# Designing a Nanobody Against a Streptomyces Monooxygenase

The target is an antibiotic biosynthesis monooxygenase from Streptomyces sp. GS7.

Target sequence: MQVMVRYTFRPERVDESVALLHAVHADLERARPRGQRYETCRLDGSGSFPALITSDGDPVAAPHHQLASFHRYLAALSEVCSEQPVATCVDEVGSYRPWETWA

Starting nanobody, numbered sequentially rather than by an antibody scheme: QVQLVESGGGLVQAGGSLRLSCAASGFTGRIIAMRWYRQAPGKEREWVAAISTRNGKTYYADSVKGRFTISRDNAKNTVYLQMNSLKPEDTAVYYCNVTEMDPDYRLSFYWGQGTQVTVSA

Here is the predicted structure of the unmutated complex.
Amino acid sequence: MQVMVRYTFRPERVDESVALLHAVHADLERARPRGQRYETCRLDGSGSFPALITSDGDPVAAPHHQLASFHRYLAALSEVCSEQPVATCVDEVGSYRPWETWA
Amino acid sequence: QVQLVESGGGLVQAGGSLRLSCAASGFTGRIIAMRWYRQAPGKEREWVAAISTRNGKTYYADSVKGRFTISRDNAKNTVYLQMNSLKPEDTAVYYCNVTEMDPDYRLSFYWGQGTQVTVSA
């Protein structure tokens, strides 16, 4: 199952929010959970950060929910977000990742 | 307005049992997930268990598998954590966490105030 979650941060809290997200992604890189892809981007010139989350299991138990860094991120959301995160179910139309073969 | 109230904590000897409850009220959207976390003194809050409201499937941290059972009363928006074979290392404040989704797919995340569980040797 694939979900896009769009996070929108208050302008003055973007640096703090990015640091929290960097911690989440660092933990994902270290733990290397199976059956999950997790990508976070920033829309250019904005406070909008779409995350594309792919899980082969139930999203409720997706591996990132087990990370202390993700818990810290969630706990901060009421303070750092300017609007509630928005979740959208999506279907993958295509995927191409040439740099993955390099690593 | 939105409230999560944990209860059922207390002092128990190692090997004993406790049942925690988290009553959720004041939500205007749909609860999509309910989770238990715990925080021991001087430690970071850690995940313990989760239940999906869609399919009722349950998930557990390795440290509690086989000893703890999460369950839900669909009619009351209440989640339970049955804790058996308790060990001193289970001593922590236990927190309920709820994810709400409104009809426009906006997410809200809520935490309860916590309930203390103390397991004596």
């Amino acid at each position: 199952m694939q979900v896009m979650v769009r996070y929108t941060f208050r302008p003055e809290r973007v640096d703090e929010s990015v640091a929290l997200l960097h911690a989440v992604h660092a933990d994902l890189e270290r733990a290397r959970p199976r059956g999950q892809r997790y990508e976070t981007c920033r829309l250019d010139g904005s406070g909008s950060f779409p995350a594309l989350i792919t899980s082969d299991g139930d999203p409720v138990a997706a591996p990132h929910h087990q990370l202390a860094s993700f818990h810290r991120y969630l706990a901060a959301l009421s303070e750092v977000c300017s609007e509630q995160p928005v979740a959208t179910c999506v279907d993958e139309v295509g995927s191409y990742r040439p740099w993955e073969t390099w690593a | 307005q939105v409230q999560l109230v944990e209860s059922g904590g207390g002092l128990v000897q190692a090997g004993g049992s406790l049942r925690l409850s988290c009553a959720a009220s004041g939500f205007t959207g749909r609860i999509i997930a309910m989770r238990w976390y715990r925080q021991a003194p001087g430690k970071e809050r850690e995940w313990v268990a989760a239940i999906s409201t869609r399919n009722g499937k349950t998930y557990y941290a390795d440290s509690v598998k086989g000893r703890f059972t999460i369950s839900r009363d669909n009619a009351k928006n209440t989640v339970y954590l049955q804790m058996n074979s308790l060990k001193p290392e289970d001593t922590a404040v236990y927190y309920c966490n709820v994810t709400e989704m409104d009809p426009d797919y906006r997410l809200s995340f809520y935490w309860g105030q916590g309930t203390q569980v103390t397991v004596s040797a």

All structures and binding effects described here are computed predictions, not measurements.

## CDR3 and the target's helix and strand

The first variant makes the substitution F109->H in the binder's CDR3, and it ranks worse than the starting design. F109 packs against L74 and L77 on a target helix, whereas the histidine variant has no reliable modelled pose. A smaller, more polar ring probably suits these leucines less well. The starting design remains the current lead.

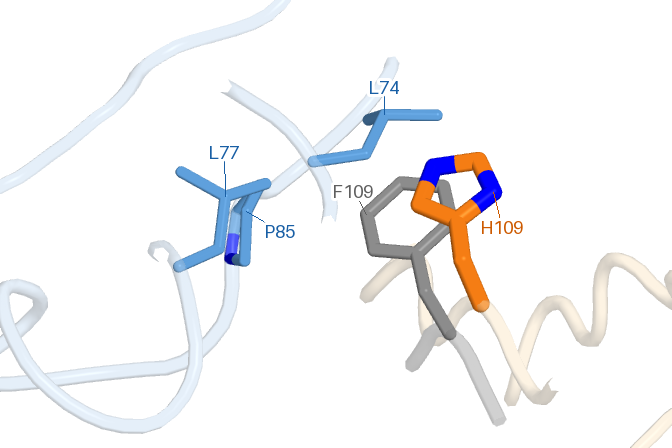
F109->H beside target L74, L77 and P85, with the old side chain gray, the new one orange and target residues blue. Throughout, dashed lines are the polar contacts of just the one model drawn; the text counts only contacts that most of the models share.

With D104->K, also in CDR3, the ranking is essentially unchanged. Both aspartate and lysine only graze target V86, so the charge reversal apparently occurs too far from the surface to matter. D104 stays.

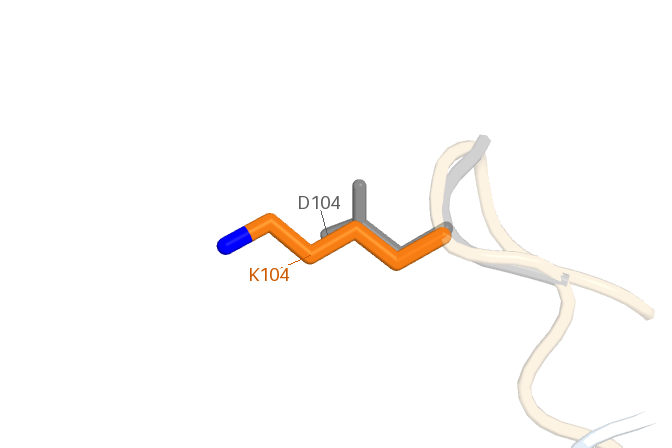
D104->K, with no target residue near enough to be drawn.

The CDR3 substitution L107->Y gives a far poorer predicted binder. L107 forms a backbone hydrogen bond with target P85 and rests its side chain on A87, in a target strand. With tyrosine, the complex cannot be modelled confidently. The bulky ring may not fit where the two backbones come this close, and leucine is retained.

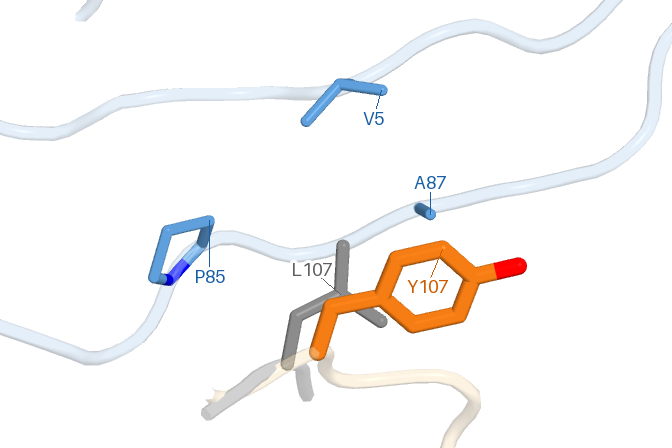
L107->Y near target V5, P85 and A87.

## CDR2 and the target loop around V60

Combining Y59->Q in CDR2 with F109->L in CDR3 makes predicted affinity fall sharply. In the current lead, Y59 hydrogen-bonds to target D58 and packs on D58 and A61, while F109 covers the helix leucines. The variant lacks both aromatic rings and finds no dependable pose. Either loss could be responsible, and neither substitution is kept.

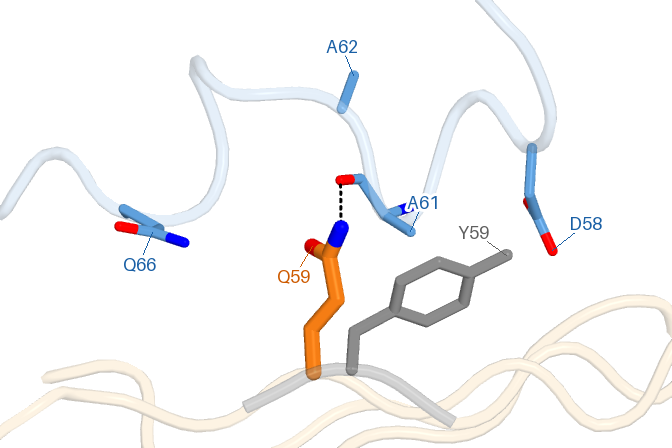
Y59->Q among target D58, A61, A62 and Q66.

The next variant carries S52->N and Y59->F in CDR2 and Y105->G in CDR3, and the modelled interface improves. Where S52 hardly reaches the target loop, N52 hydrogen-bonds to D58 and packs against D58 and V60. F59 gives up the tyrosine's hydrogen bond but still lies on target D58 and A61. G105 preserves the backbone hydrogen bond with target A87, which needs no side chain. The credit cannot be divided, and all three substitutions pass into the current lead.

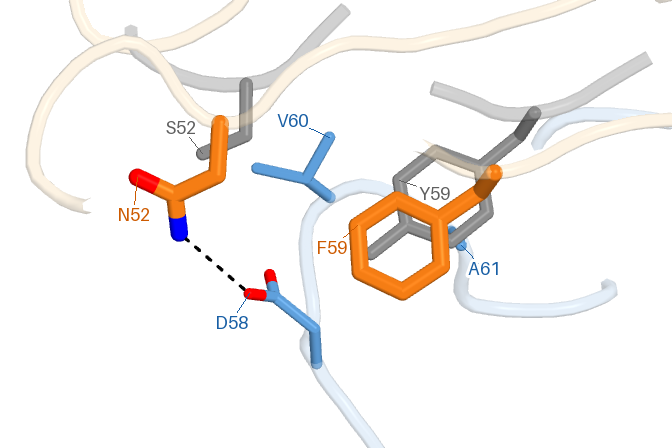
Y59->F and S52->N beside target D58, V60 and A61.

A variant with F59->N, G105->S and L107->I underperforms badly in silico. It yields no trustworthy pose and is set aside. Asparagine removes the ring that lies on the target loop, while the other substitutions alter residues whose backbones bond to target Q84, P85 and A87. Isoleucine branches next to the backbone and might crowd that pairing, but no single cause is isolated.

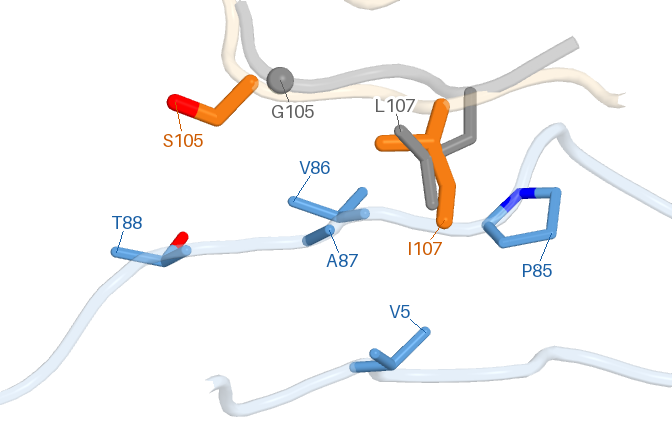
L107->I and G105->S near target V5 and P85 through T88.

On its own, K57->V in CDR2 ranks far better. The lysine merely brushes target D58, despite their opposite charges, whereas valine packs on target A61. A compact hydrophobic group probably suits this nonpolar part of the loop better than a long, charged one, although one small contact may not explain the whole gain. The V57 variant becomes the current lead.

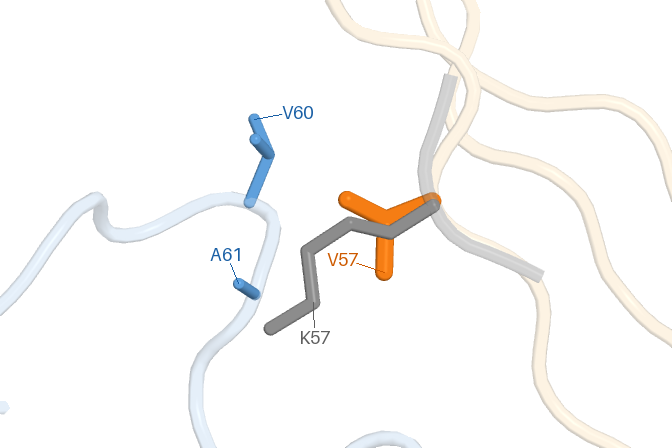
K57->V beside target V60 and A61, with the old binder superimposed on the new pose.

When N52->M and N55->R are introduced together in CDR2, predicted affinity rises. N52 by now packs only on target V60, and methionine keeps that contact while extending to H65. N55 scarcely touches the loop, but arginine forms a salt bridge with target D58. The binder's neighboring R54 also settles against V60. Added packing and charge pairing may both contribute, and both substitutions join the current lead.

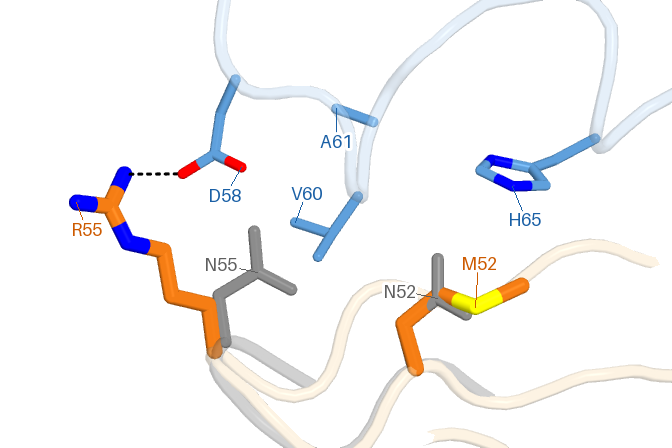
N52->M and N55->R with target D58, V60, A61 and H65.

## The target's helices and the strand beside them

Pairing R35->K in CDR1 with L107->Y in CDR3 produces a much poorer predicted binder. In the current lead, R35 hydrogen-bonds to and packs against H71 on a target helix, and L107 lies on target P85. No convincing pose emerges for the variant, which is dropped. Because L107->Y has already had this effect alone, the result says little about lysine at position 35.

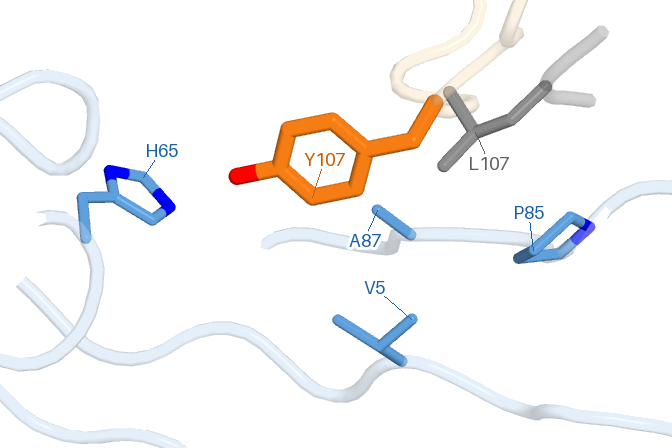
L107->Y near target V5, H65, P85 and A87.

The CDR3 substitutions L107->M and S108->N leave the ranking about where it is. Methionine preserves both the backbone hydrogen bond and the packing with target P85. Asparagine keeps the serine's hydrogen bond to target Q84 and adds some packing there. A flexible, unbranched side chain seems to fit at 107 where tyrosine does not, but the current lead stands.

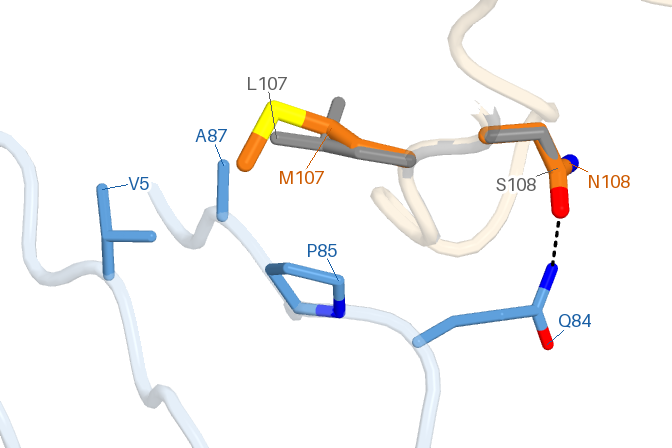
L107->M and S108->N alongside target V5, Q84, P85 and A87.

With R55->N, F59->Y and F109->D, the modelled interface deteriorates severely. N55 loses the salt bridge to target D58, and Y59 still packs on target H65 and Q66 but leaves A61. Where F109 lies against target L77 and P85, aspartate only skims L74. Elsewhere, the binder's M52 moves from target V60 to A61, and its R35 and W47 lose their packing on H71 and Q66, respectively. A charge facing a hydrophobic patch is a likely cost, though not one isolated here. None of these substitutions is kept.

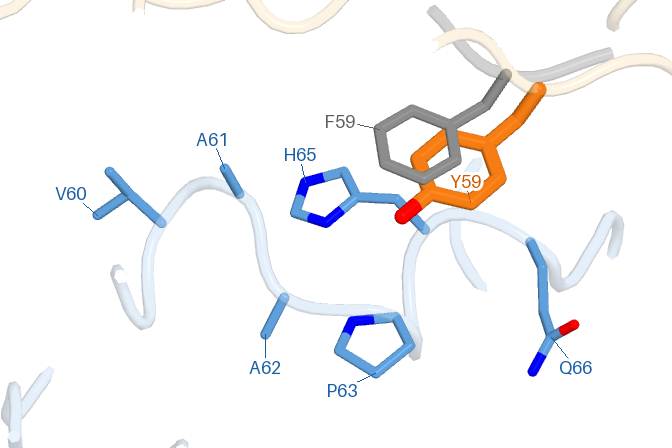
F59->Y beside target V60 through P63, H65 and Q66.

The variant combining F59->Y with the CDR3 substitution M101->R ranks worse. Y59 trades packing on target A61 for hydrogen bonds to the backbone of V60 and A61. R101 bonds to the backbone of target A87, which methionine hardly touches. The binder's L107 gains packing on A87, while its R54 loses packing on V60. The new hydrogen bonds may not repay the cost of stripping water from polar groups, but the contacts do not settle the cause. The current lead is unchanged.

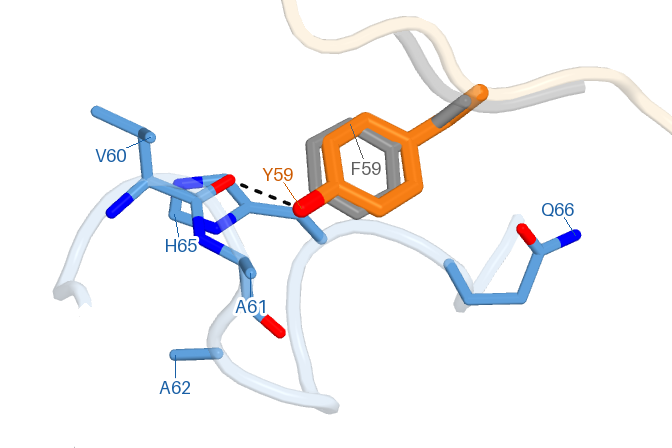
F59->Y with target V60, A61, A62, H65 and Q66.

Substituting V57->K, G105->Y and F109->D together lowers predicted affinity steeply. The variant has no credible pose and is not carried forward. It undoes the valine that packs on target A61, restores a large side chain opposite A87, and replaces the ring on L77 and P85 with a carboxylate. The earlier single substitutions point to positions 57 and 109, while the effect at 105 remains unresolved.

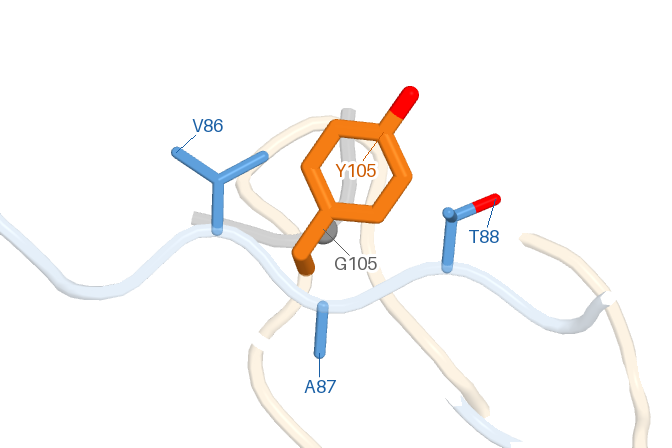
G105->Y next to target V86, A87 and T88.

F59->Y with F109->L ranks far below the current lead. Y59 hydrogen-bonds to the backbone of target A61 and keeps its packing on H65 and Q66. L109 contacts target L74 instead of L77 and P85. The binder's R35 also loses packing on H71, and M52 and R54 lose theirs on V60. Leucine may be too small to fill the phenylalanine's place, which would mean that hydrophobicity alone is insufficient, though the tyrosine could share responsibility. Both phenylalanines stay.

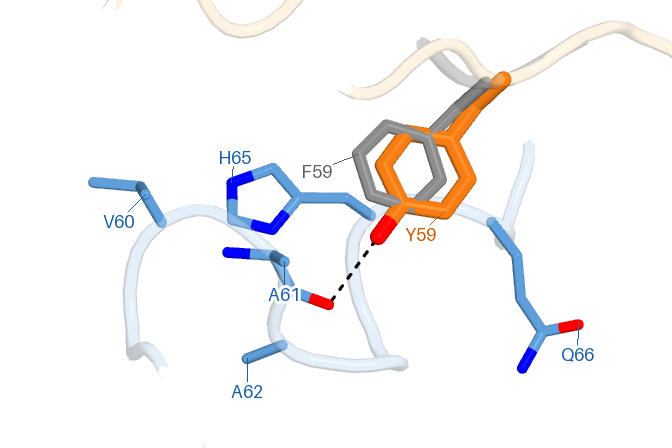
F59->Y against target V60, A61, A62, H65 and Q66.

## Side-chain packing across the CDRs

V57->I in CDR2 and R106->Y in CDR3 together give a comparable predicted binder. Isoleucine touches target V60 as well as A61, and tyrosine covers target V86 as well as Q84. The binder's R55 also gains packing on V60, and L107 gains a backbone hydrogen bond to Q84. These extra contacts bring no evident advantage, so the current lead is retained.

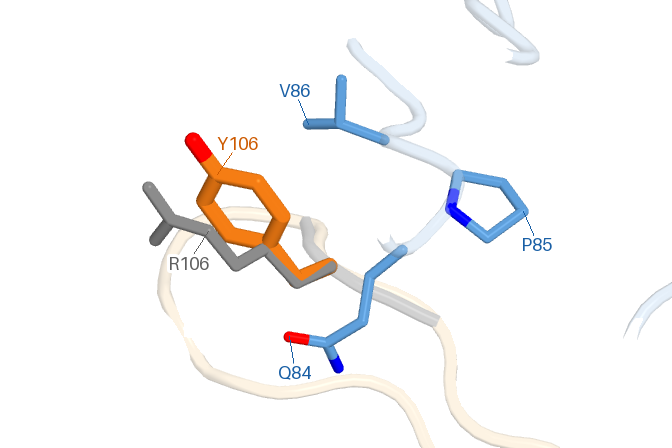
R106->Y beside target Q84, P85 and V86.

For V57->L with F59->Y, predicted affinity holds roughly steady. Leucine packs on target V60 and A61, while Y59 leaves A61, bonds to the backbone of V60 and stays on H65 and Q66. Tyrosine is therefore tolerated in this setting, which suggests that the accompanying substitutions matter in the earlier variants containing F59->Y. The current lead keeps V57 and F59.

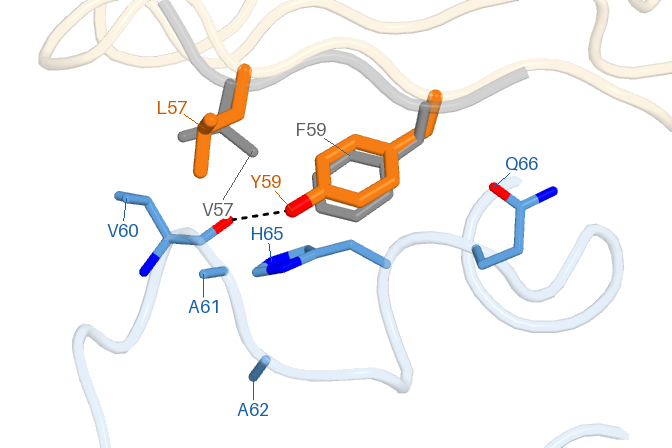
F59->Y and V57->L with target V60, A61, A62, H65 and Q66.

The CDR1 substitution R35->Y performs about equally in silico. Tyrosine gives up the arginine's hydrogen bond to target H71 but packs on both H71 and L74. Packing apparently can replace the polar contact, and a positive charge seems unnecessary here. With no clear gain, R35 stays.

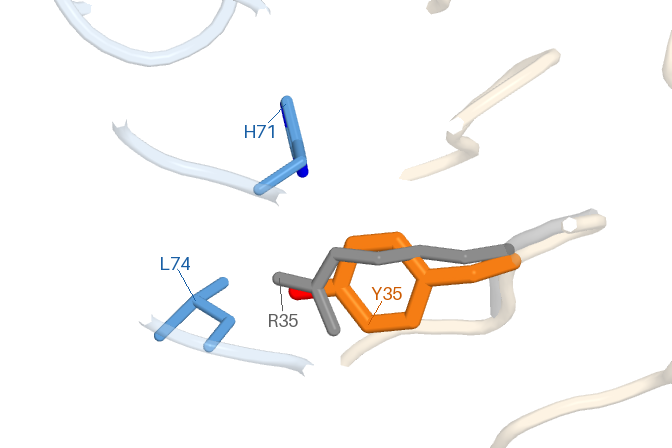
R35->Y beside target H71 and L74.

## What the target asks of a binder

The best design overall is the lead established by N52->M and N55->R. Relative to the start, it carries S52->M, N55->R, K57->V, Y59->F and Y105->G. It ranks far better than the starting nanobody, and its interface is predicted with confidence.

Final sequence: QVQLVESGGGLVQAGGSLRLSCAASGFTGRIIAMRWYRQAPGKEREWVAAIMTRRGVTFYADSVKGRFTISRDNAKNTVYLQMNSLKPEDTAVYYCNVTEMDPDGRLSFYWGQGTQVTVSA

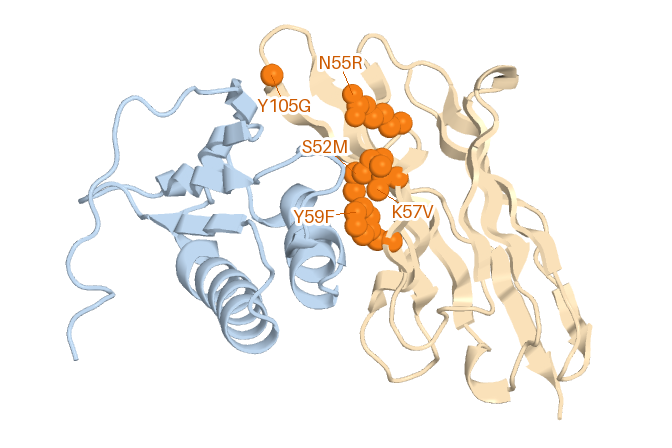
The final complex, with the target pale blue, the binder pale orange and side chains that differ from the start shown as orange spheres.

At the target loop, the predictions favor hydrophobic packing with positive charge beside it. Binder position 57 prefers an aliphatic residue on target A61: valine gives the clearest single gain, and isoleucine and leucine appear acceptable. The binder's M52 covers target V60 and H65, while its R54 and R55 form salt bridges with D58. Position 59 favors an aromatic ring against target H65 and Q66.

Along the helices, the predictions favor phenylalanine at binder position 109, against target L77 and P85, since every variant that replaces it ranks lower. Arginine or tyrosine at binder position 35 serves target H71. The framework residues Y37, W47 and W111, never varied here, supply aromatic packing across target Q66, A68, H71 and A75.

Toward the strand, the modelled interface uses backbone hydrogen bonds from binder positions 105 and 107 to target A87 and P85. Glycine suffices at 105, leucine or methionine fits at 107, and a small polar residue at 108 bonds to target Q84.

The predictions argue against tyrosine at binder position 107, lysine at 57, and smaller or polar residues at 109. Glutamine and asparagine at 59 are also suspect, though they appear only in combinations. Additional contacts do not by themselves raise predicted affinity, so the safer course is to preserve the hydrophobic anchors and the backbone pairing.